# Working through a binder interface on a phage tail assembly chaperone

Target, a phage tail assembly chaperone from bacteria: MQIHTVTGTLPRGIEIGGITYTNFTMREPYLEDLIDAAAQAGGTENGIAFWAEQAVLQLTQVKSVDGQVFNGPFVRSMIKAKADFLALRDAQTRLDMLGNGEPQASEATGI

Starting binder, an 83-residue minibinder: SNAGNYTDEQLLTLVDVFIFELREAGEVPDDQRFTPELKRAIVAAFKRYAARHGPPTVAQYMNVARVWAERERRRQAAERGGQ

Predicted structure:
């Protein structure tokens, strides 16, 4: 099965070592990402925390406007701006829509 | 068959994630109760699905949870006279 990725832009960007990274690549979540994000967020009652923890697990790369690359590790505290969180959330939604285009598990109705 | 790399606690966590996501999508009413017994039944369904079909995708597990949530909602409504 192919794992989908999307790209997007962080309006404020992640700052690491004096470099601001604004172009991101995000992959579809694995099951273990969902488990780990829930554990790190303390469950799903804080939905923002849960989605932010999931996002940092899904990020594969960020780039600066000058083409410098950071491949992680990513942590939730790197997402400081609401606008950056919303851009990551939009990417998660786009990936969820692509994953929902995979063959439906019609056999699940027989259970 | 290898949801066997996940503990029951991890699978219960996935059930909670999928309930949250289904509620956010409007597919499950916010006031629908998920008892521990129902959650364990969903975990058992995850294991049966994985044993029959191999390691499932996120979407496939979510669909299992969706089906069981709908069955329970219908069962509870029938017990209450169609509320």
């Amino acid at each position: 099965m192919q794992i989908h990725t999307v790209t997007g832009t962080l309006p404020r960007g992640i700052e690491i070592g004096g470099i601001t990274y604004t172009n991101f690549t995000m992959r579809e979540p694995y099951l273990e990402d969902l488990i780990d994000a829930a554990a790190q967020a303390g469950g799903t009652e804080n939905g923002i925390a849960f989605w932010a923890e999931q996002a940092v697990l899904q990020l594969t790369q960020v780039k600066s406007v000058d083409g410098q690359v950071f491949n992680g590790p990513f942590v939730r505290s790197m997402i400081k701006a609401k606008a950056d969180f919303l851009a990551l959330r939009d990417a998660q939604t786009r990936l969820d829509m692509l994953g929902n285009g995979e063959p439906q598990a019609s056999e699940a109705t027989g259970i | 068959s290898n949801a066997g790399n996940y503990t029951d606690e991890q699978l219960l966590t996935l059930v909670d994630v999928f309930i949250f996501e289904l509620r956010e999508a409007g597919e499950v009413p916010d006031d629908q109760r998920f008892t521990p017994e129902l959650k364990r039944a969903i975990v058992a369904a995850f294991k049966r699905y994985a044993a029959r079909h191999g390691p499932p995708t996120v979407a496939q597990y979510m669909n299992v949870a969706r089906v069981w949530a709908e069955r329970e909602r219908r069962r509870q409504a029938a017990e209450r006279g169609g509320q």

## The site

The structures here are computed models, and every gain or loss in binding is a prediction, not a measurement.

In the starting model, the binder lays helix 1 and helix 3 against the target. The centre of the site is a greasy strip on a target helix, formed by Leu31, Leu34 and Ile35, with Glu32 beside it. The binder's Tyr6, Gln10, Leu14, Val17, Phe18, Val58 and Tyr61 all touch this strip. Further along helix 1, Phe20 sits among the target's Thr44, Gly47, Phe50 and Trp51, and Glu24 also rests on Trp51. At the far end of helix 3, Val64, Trp68 and Arg71 meet the target's Ile111.

Each step below changes one or two binder residues in the parent sequence, meaning the best design so far. A mutation is carried forward only if the result beats that parent.

## Helix 1 and helix 3 against the greasy strip

Step 1. Is complex formation with the target favoured or disfavoured by tyrosine in place of Thr13 together with phenylalanine in place of Arg71? Thr13, on helix 1, lies at the edge of the target's Ile35 and Ala38. Arg71, on helix 3, uses its side chain to hydrogen-bond the backbone of the target's Ile111.

Result: Disfavoured, and by a wide margin in the prediction. The model no longer places the complex with confidence, so no new contacts can be read. The pair adds bulk at 13 and removes a hydrogen bond at 71, and either could contribute; the step cannot separate them. The parent sequence stays as it was.

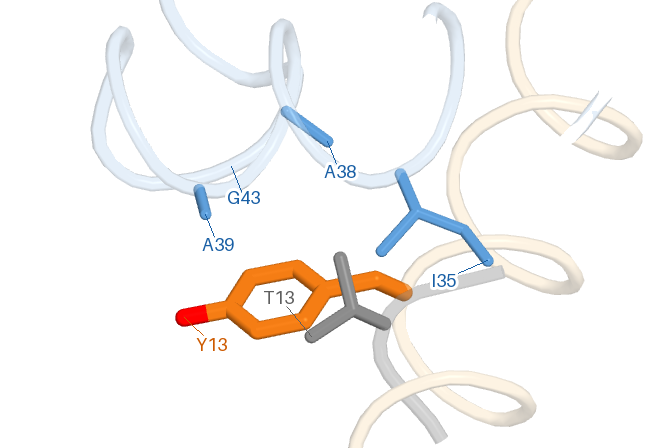
Tyrosine in place of the binder's Thr13, near the target's Ile35, Ala38, Ala39 and Gly43, with the old side chain gray, the new one orange and the target's residues blue. Here and below, any dashes link polar atoms that lie close in one sampled model; the text goes by what most predictions agree on, which may be fewer bonds.

Step 2. Can you tell me whether phenylalanine in place of Tyr61 improves or worsens binding to the target? Tyr61, on helix 3, packs against the target's Leu31. The mutation keeps the aromatic ring and removes only the hydroxyl group.

Result: It worsens predicted binding, by a large amount. Again the modelled complex has no trustworthy arrangement. The listed contact is simple packing, which phenylalanine should also manage, so the contacts do not explain the size of the loss. Tyr61 stays.

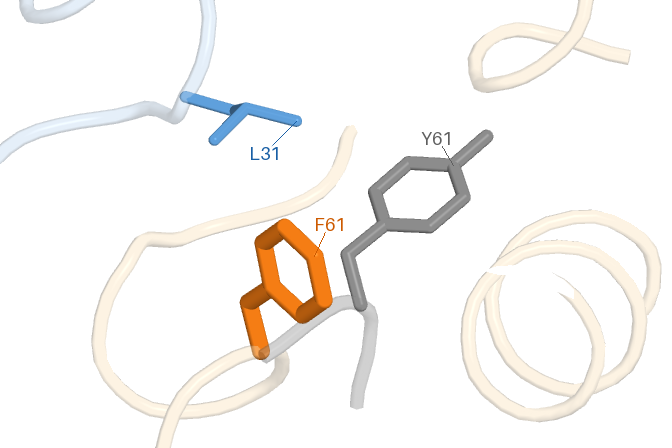
Phenylalanine in place of the binder's Tyr61, beside the target's Leu31.

Step 3. I am working through a panel of designs and would really appreciate your view: does tyrosine in place of Val17 make the binder stick better to the target? Val17 is in the middle of helix 1, where its small, greasy side chain packs against the target's Leu34 and Phe50.

Result: No, predicted binding becomes much worse, and the position of the binder is no longer clear in the model. A likely reason is size: tyrosine is far larger than valine and may not fit in the space between the two chains. Val17 stays.

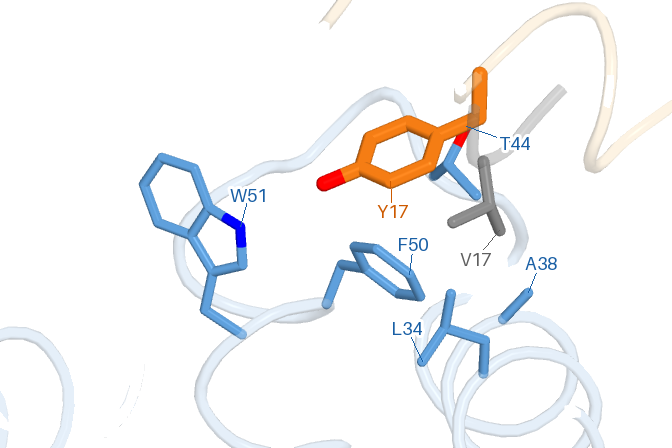
Tyrosine in place of the binder's Val17, near the target's Leu34, Ala38, Thr44, Phe50 and Trp51.

Step 4. I need a binder at least as good as the parent sequence. Does the variant with histidine in place of Phe20 and serine in place of Val67 clear that bar? Phe20, on helix 1, packs against the target's Thr44, Gly47, Phe50 and Trp51. Val67, on helix 3, only grazes the target's Ala108.

Result: No, it is expected to fall far short, and the model loses its confident picture of the complex. Both replacements are more polar than the residues they displace. Phe20 has much more contact to lose, so it is the likelier culprit, though the two were not tested apart. Both original residues stay.

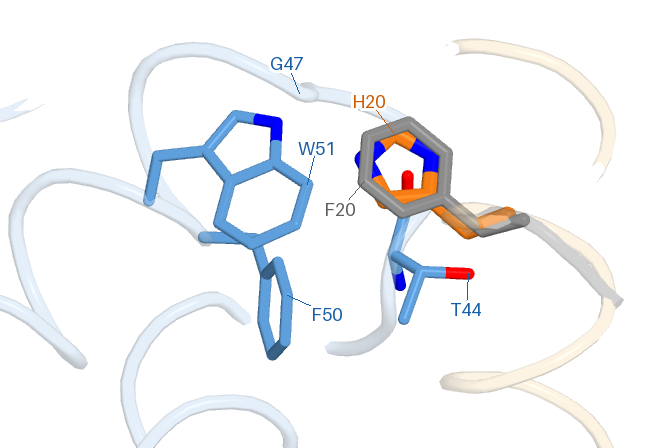
Histidine in place of the binder's Phe20, among the target's Thr44, Gly47, Phe50 and Trp51.

## The leading loop and the middle of helix 1

Step 5. Comment on whether arginine in place of Tyr6 favours or disfavours binding to the target. Tyr6 sits in the loop before helix 1. It packs against the target's Leu31 and Ile35 and hydrogen-bonds to Glu32.

Result: It disfavours binding in the prediction, though less severely than the steps above. Arg6 forms a salt bridge with the target's Glu32 and still packs on Leu31, but the packing on Ile35 is gone. The new charge pair apparently does not repay the lost greasy contact. Tyr6 stays.

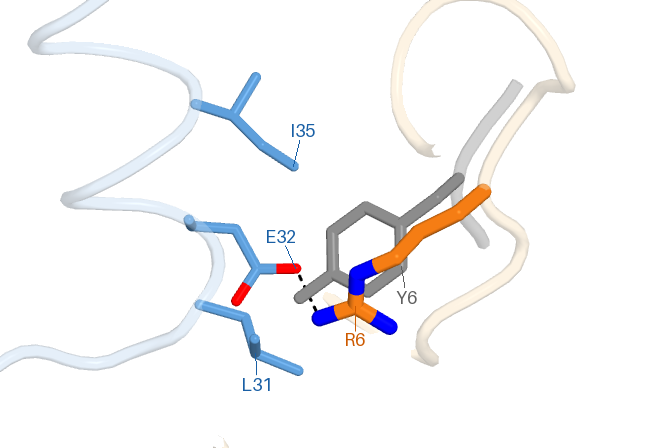
Arginine in place of the binder's Tyr6, near the target's Leu31, Glu32 and Ile35.

Step 6. Is complex formation with the target favoured or disfavoured by phenylalanine in place of Val17? This is the position from step 3, packed on the target's Leu34 and Phe50, now given an aromatic ring without the hydroxyl.

Result: Strongly disfavoured, according to the prediction, and once more the model cannot settle on a complex. Because phenylalanine is greasy, polarity alone cannot account for the losses at 17. Excess size fits both variants better. Val17 stays.

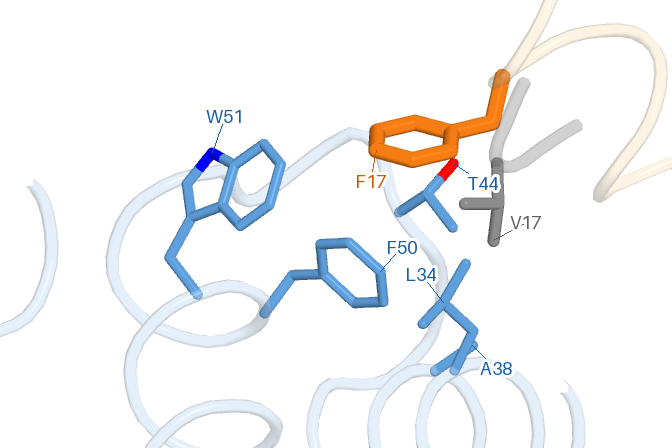
Phenylalanine in place of the binder's Val17, near the target's Leu34, Ala38, Thr44, Phe50 and Trp51.

Step 7. Can you tell me whether glutamine in place of Glu21 improves or worsens binding to the target? Glu21, on helix 1, lies close to the target's Phe50 and Gln54 without making much of either. The mutation removes a negative charge and keeps nearly the same size.

Result: It improves predicted binding. Gln21 now packs on the target's Trp51 and hydrogen-bonds to Gln54, while the neighbouring Glu24 gains a hydrogen bond to Trp51. A neutral, polar side chain probably suits this mixed patch better than a charged one. Gln21 is carried forward in the new parent sequence.

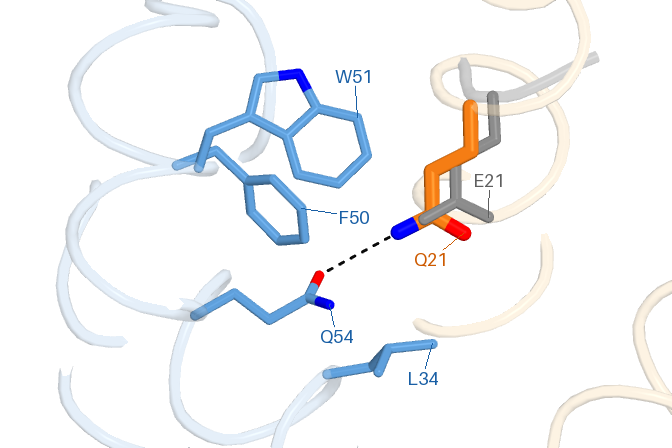
Glutamine in place of the binder's Glu21, near the target's Leu34, Phe50, Trp51 and Gln54.

## Helix 3 and the end of helix 1

Step 8. I am working through a panel of designs and would really appreciate your view: do tyrosine in place of Asn63 and isoleucine in place of Val64 make the binder stick better to the target? Both residues are on helix 3. Asn63 lies at the edge of the target's Ile111, and Val64 packs on it.

Result: No, predicted binding is much worse. Yet the model shows more contact: Tyr63 packs on the target's Glu102, Pro103 and Ile111, Ile64 keeps Ile111, and Glu24 forms a salt bridge with Arg89. Tyr49 and His53 also reach Glu107. These contacts do not explain the loss, a reminder that counting them is not enough. Neither mutation is kept.

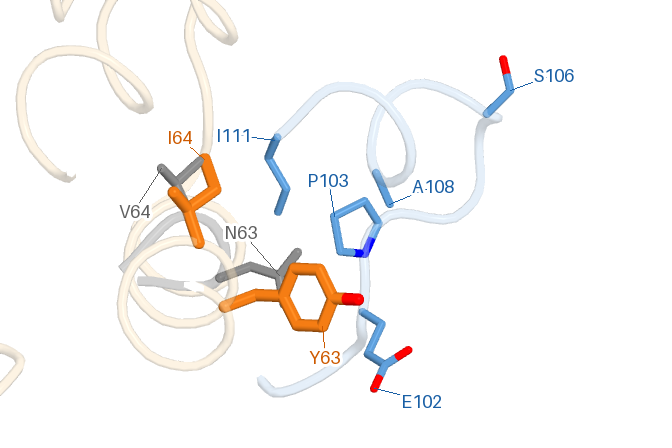
Tyrosine in place of the binder's Asn63 and isoleucine in place of Val64, near the target's Glu102, Pro103, Ser106, Ala108 and Ile111.

Step 9. I need a binder at least as good as the parent sequence. Does the variant with tyrosine in place of both Glu24 and Arg71 clear that bar? Glu24, near the end of helix 1, hydrogen-bonds to the target's Trp51. Arg71, in the current parent, has only slight contact with Ile111.

Result: No, it is predicted to fall short. Tyr24 packs on Trp51 but the hydrogen bond is gone, and Tyr71 finds no lasting contact with the target. Losing that polar link may matter, but the paired change leaves the blame shared. Glu24 and Arg71 stay.

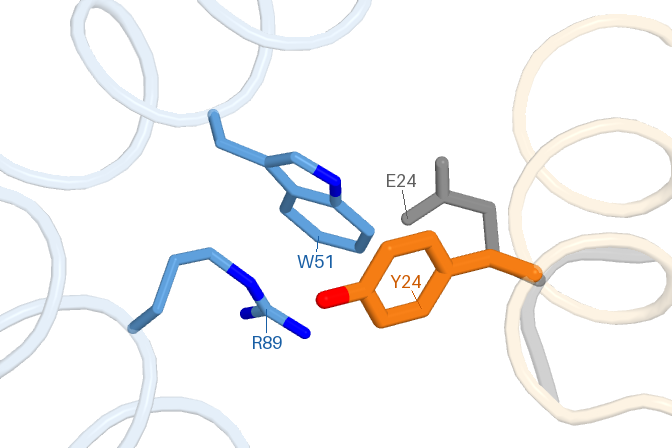
Tyrosine in place of the binder's Glu24, near the target's Trp51 and Arg89.

Step 10. Comment on whether leucine in place of Ala59 favours or disfavours binding to the target. Ala59 is on helix 3, where its very small side chain skims the target's Gly99 and Asn100.

Result: It disfavours binding, with a large predicted loss. Leu59 meets the same two residues just as lightly, so the extra bulk buys no new packing. It may simply be too large for a close approach. Ala59 stays.

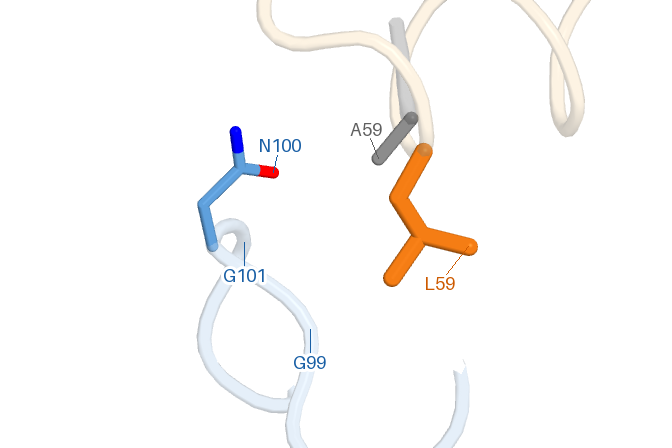
Leucine in place of the binder's Ala59, near the target's Gly99, Asn100 and Gly101.

Step 11. Is complex formation with the target favoured or disfavoured by glutamine in place of Glu24 together with isoleucine in place of Val58? Glu24 hydrogen-bonds to the target's Trp51. Val58, on helix 3, packs on Tyr30, Leu31 and Leu34.

Result: Disfavoured, with a steep predicted drop. Gln24 hardly meets Trp51, and Gln21 loses its hydrogen bond to Gln54. Ile58 still packs on Leu31 and Leu34 but exchanges Tyr30 for Pro29. The weakened polar contacts offer a plausible reason, though the share due to each mutation is unknown. Both original residues stay.

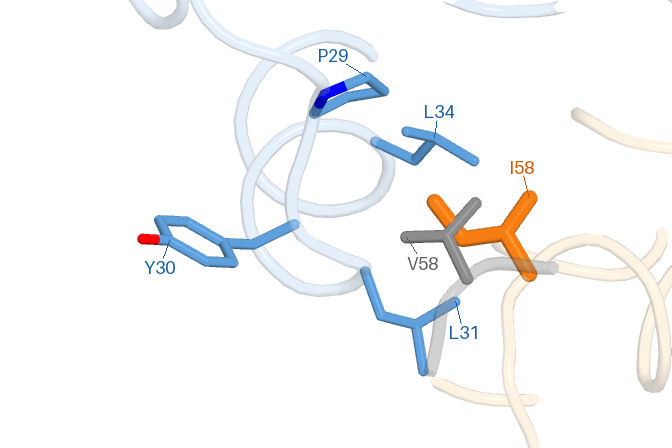
Isoleucine in place of the binder's Val58, near the target's Pro29, Tyr30, Leu31 and Leu34.

Step 12. Can you tell me whether valine in place of Ala59 improves or worsens binding to the target? The position is that of step 10, beside the target's Gly99 and Asn100, with a smaller increase in size this time.

Result: It worsens predicted binding, though less drastically than leucine did. Val59 packs on Gly99, while Gln21 loses its hydrogen bond to Gln54 elsewhere in the interface. Both larger side chains are predicted to do harm, which suggests that little room is available here. Ala59 stays.

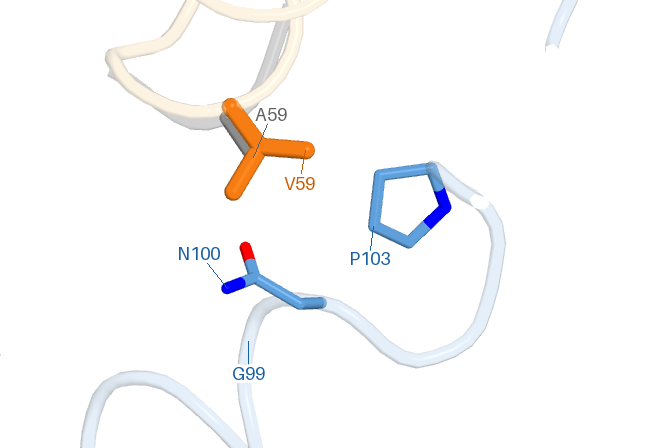
Valine in place of the binder's Ala59, near the target's Gly99, Asn100 and Pro103.

Step 13. I am working through a panel of designs and would really appreciate your view: does glutamate in place of Asn63 make the binder stick better to the target? Asn63 still lies at the edge of Ile111, and the mutation gives it a negative charge.

Result: No, binding is predicted to be worse. Glu63 packs on the target's Ala105, and Val64 gains contact with Ala108. One possible reason is that a charged side chain gains little beside alanine. Asn63 stays.

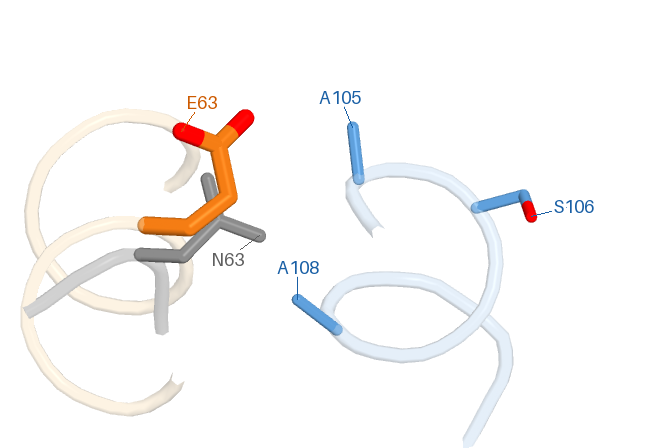
Glutamate in place of the binder's Asn63, near the target's Ala105, Ser106 and Ala108.

Step 14. I need a binder at least as good as the parent sequence. Does the variant with arginine in place of Met62 clear that bar? Met62, on helix 3, makes no steady contact with the target.

Result: Yes, and it is predicted to surpass it. Arg62 forms a salt bridge with the target's Asp96, and Glu24 gains one with Arg89. Opposite charges meeting at 62 are the likely source of the gain. Arg62 joins Gln21 in the new parent sequence.

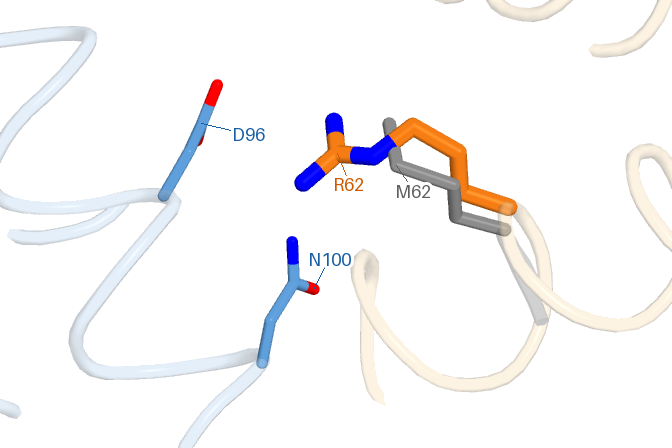
Arginine in place of the binder's Met62, near the target's Asp96 and Asn100.

## The loop and helix 3 revisited

Step 15. Comment on whether phenylalanine in place of Tyr6 together with glycine in place of Gln60 favours or disfavours binding to the target. Tyr6 packs on the target's Leu31 and Ile35 and hydrogen-bonds to Glu32. Gln60, on helix 3, just reaches Gln104.

Result: It favours binding in the prediction. Phe6 loses the hydrogen bond but packs on Leu31, Glu32 and Ile35, while Gly60 has no steady contact. Elsewhere, Pro56 packs on Leu31 and Val67 on Ala108. A greasy ring suits the strip, but the gain belongs to the pair. Both mutations are carried forward.

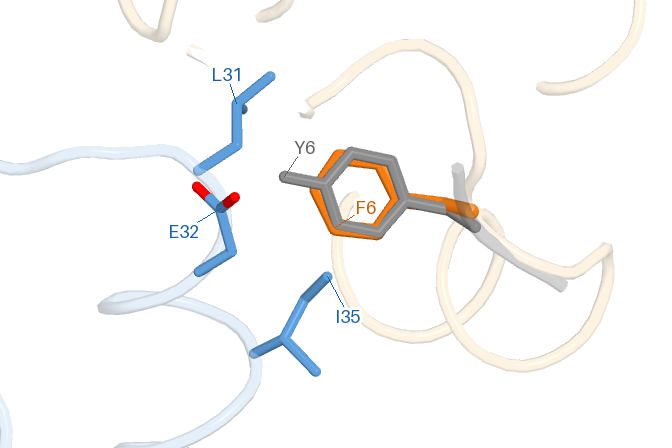
Phenylalanine in place of the binder's Tyr6, near the target's Leu31, Glu32 and Ile35.

Step 16. Is complex formation with the target favoured or disfavoured by isoleucine in place of Arg62? Arg62 holds the salt bridge with the target's Asp96 that appeared in step 14.

Result: Disfavoured, the prediction says. Ile62 makes no steady contact, and Gln21 loses its hydrogen bond to Gln54. An uncharged side chain cannot pair with Asp96, which also fits the earlier advantage of arginine over methionine. Arg62 stays.

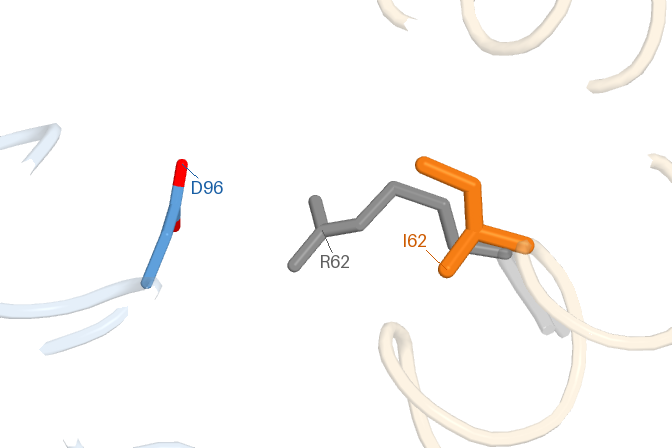
Isoleucine in place of the binder's Arg62, near the target's Asp96.

## The resulting design

The best design overall is the parent sequence from step 15. It carries Phe6, Gln21, Gly60 and Arg62, and is predicted to bind far better than the starting binder.

Final binder: SNAGNFTDEQLLTLVDVFIFQLREAGEVPDDQRFTPELKRAIVAAFKRYAARHGPPTVAGYRNVARVWAERERRRQAAERGGQ

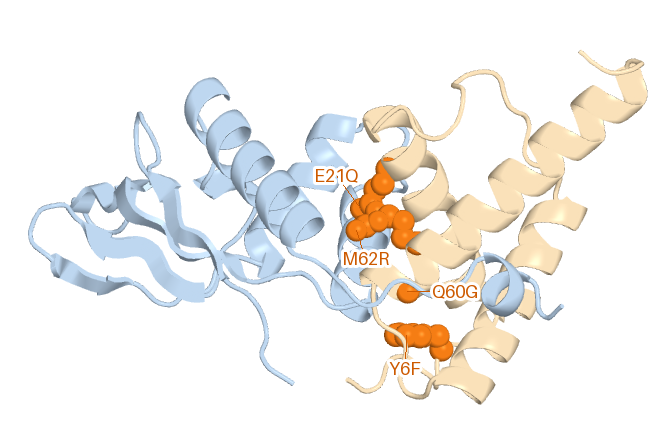
The whole final complex, with the target pale blue, the binder pale orange and the side chains that differ from the start shown as orange spheres.

## What this target wants from a binder

The predictions favor a greasy core against the target's Leu31, Leu34 and Ile35. Position 6 wants an aromatic side chain: arginine does worse, and phenylalanine does better alongside glycine at 60. Position 17 wants something as compact as valine, since both larger aromatics fail. Phe20 appears to belong among Phe50, Trp51 and their neighbours, though its test came with a second mutation. Tyr61 is best kept, even though the contacts do not say why.

Around that core, the predictions favor well-matched polar groups. Position 21 prefers neutral glutamine, near Trp51 and Gln54. Position 62 prefers arginine, facing Asp96. Glutamate at 24 looks worth keeping for its links to Trp51 and Arg89, but both of its replacements were tested in pairs.

What to avoid is extra bulk at 59, where alanine outperforms valine and leucine, and charge at 63, where asparagine is better than glutamate. More contact is not always better either: the tyrosine and isoleucine pair at 63 and 64 touches more of the target and is still predicted to bind much worse.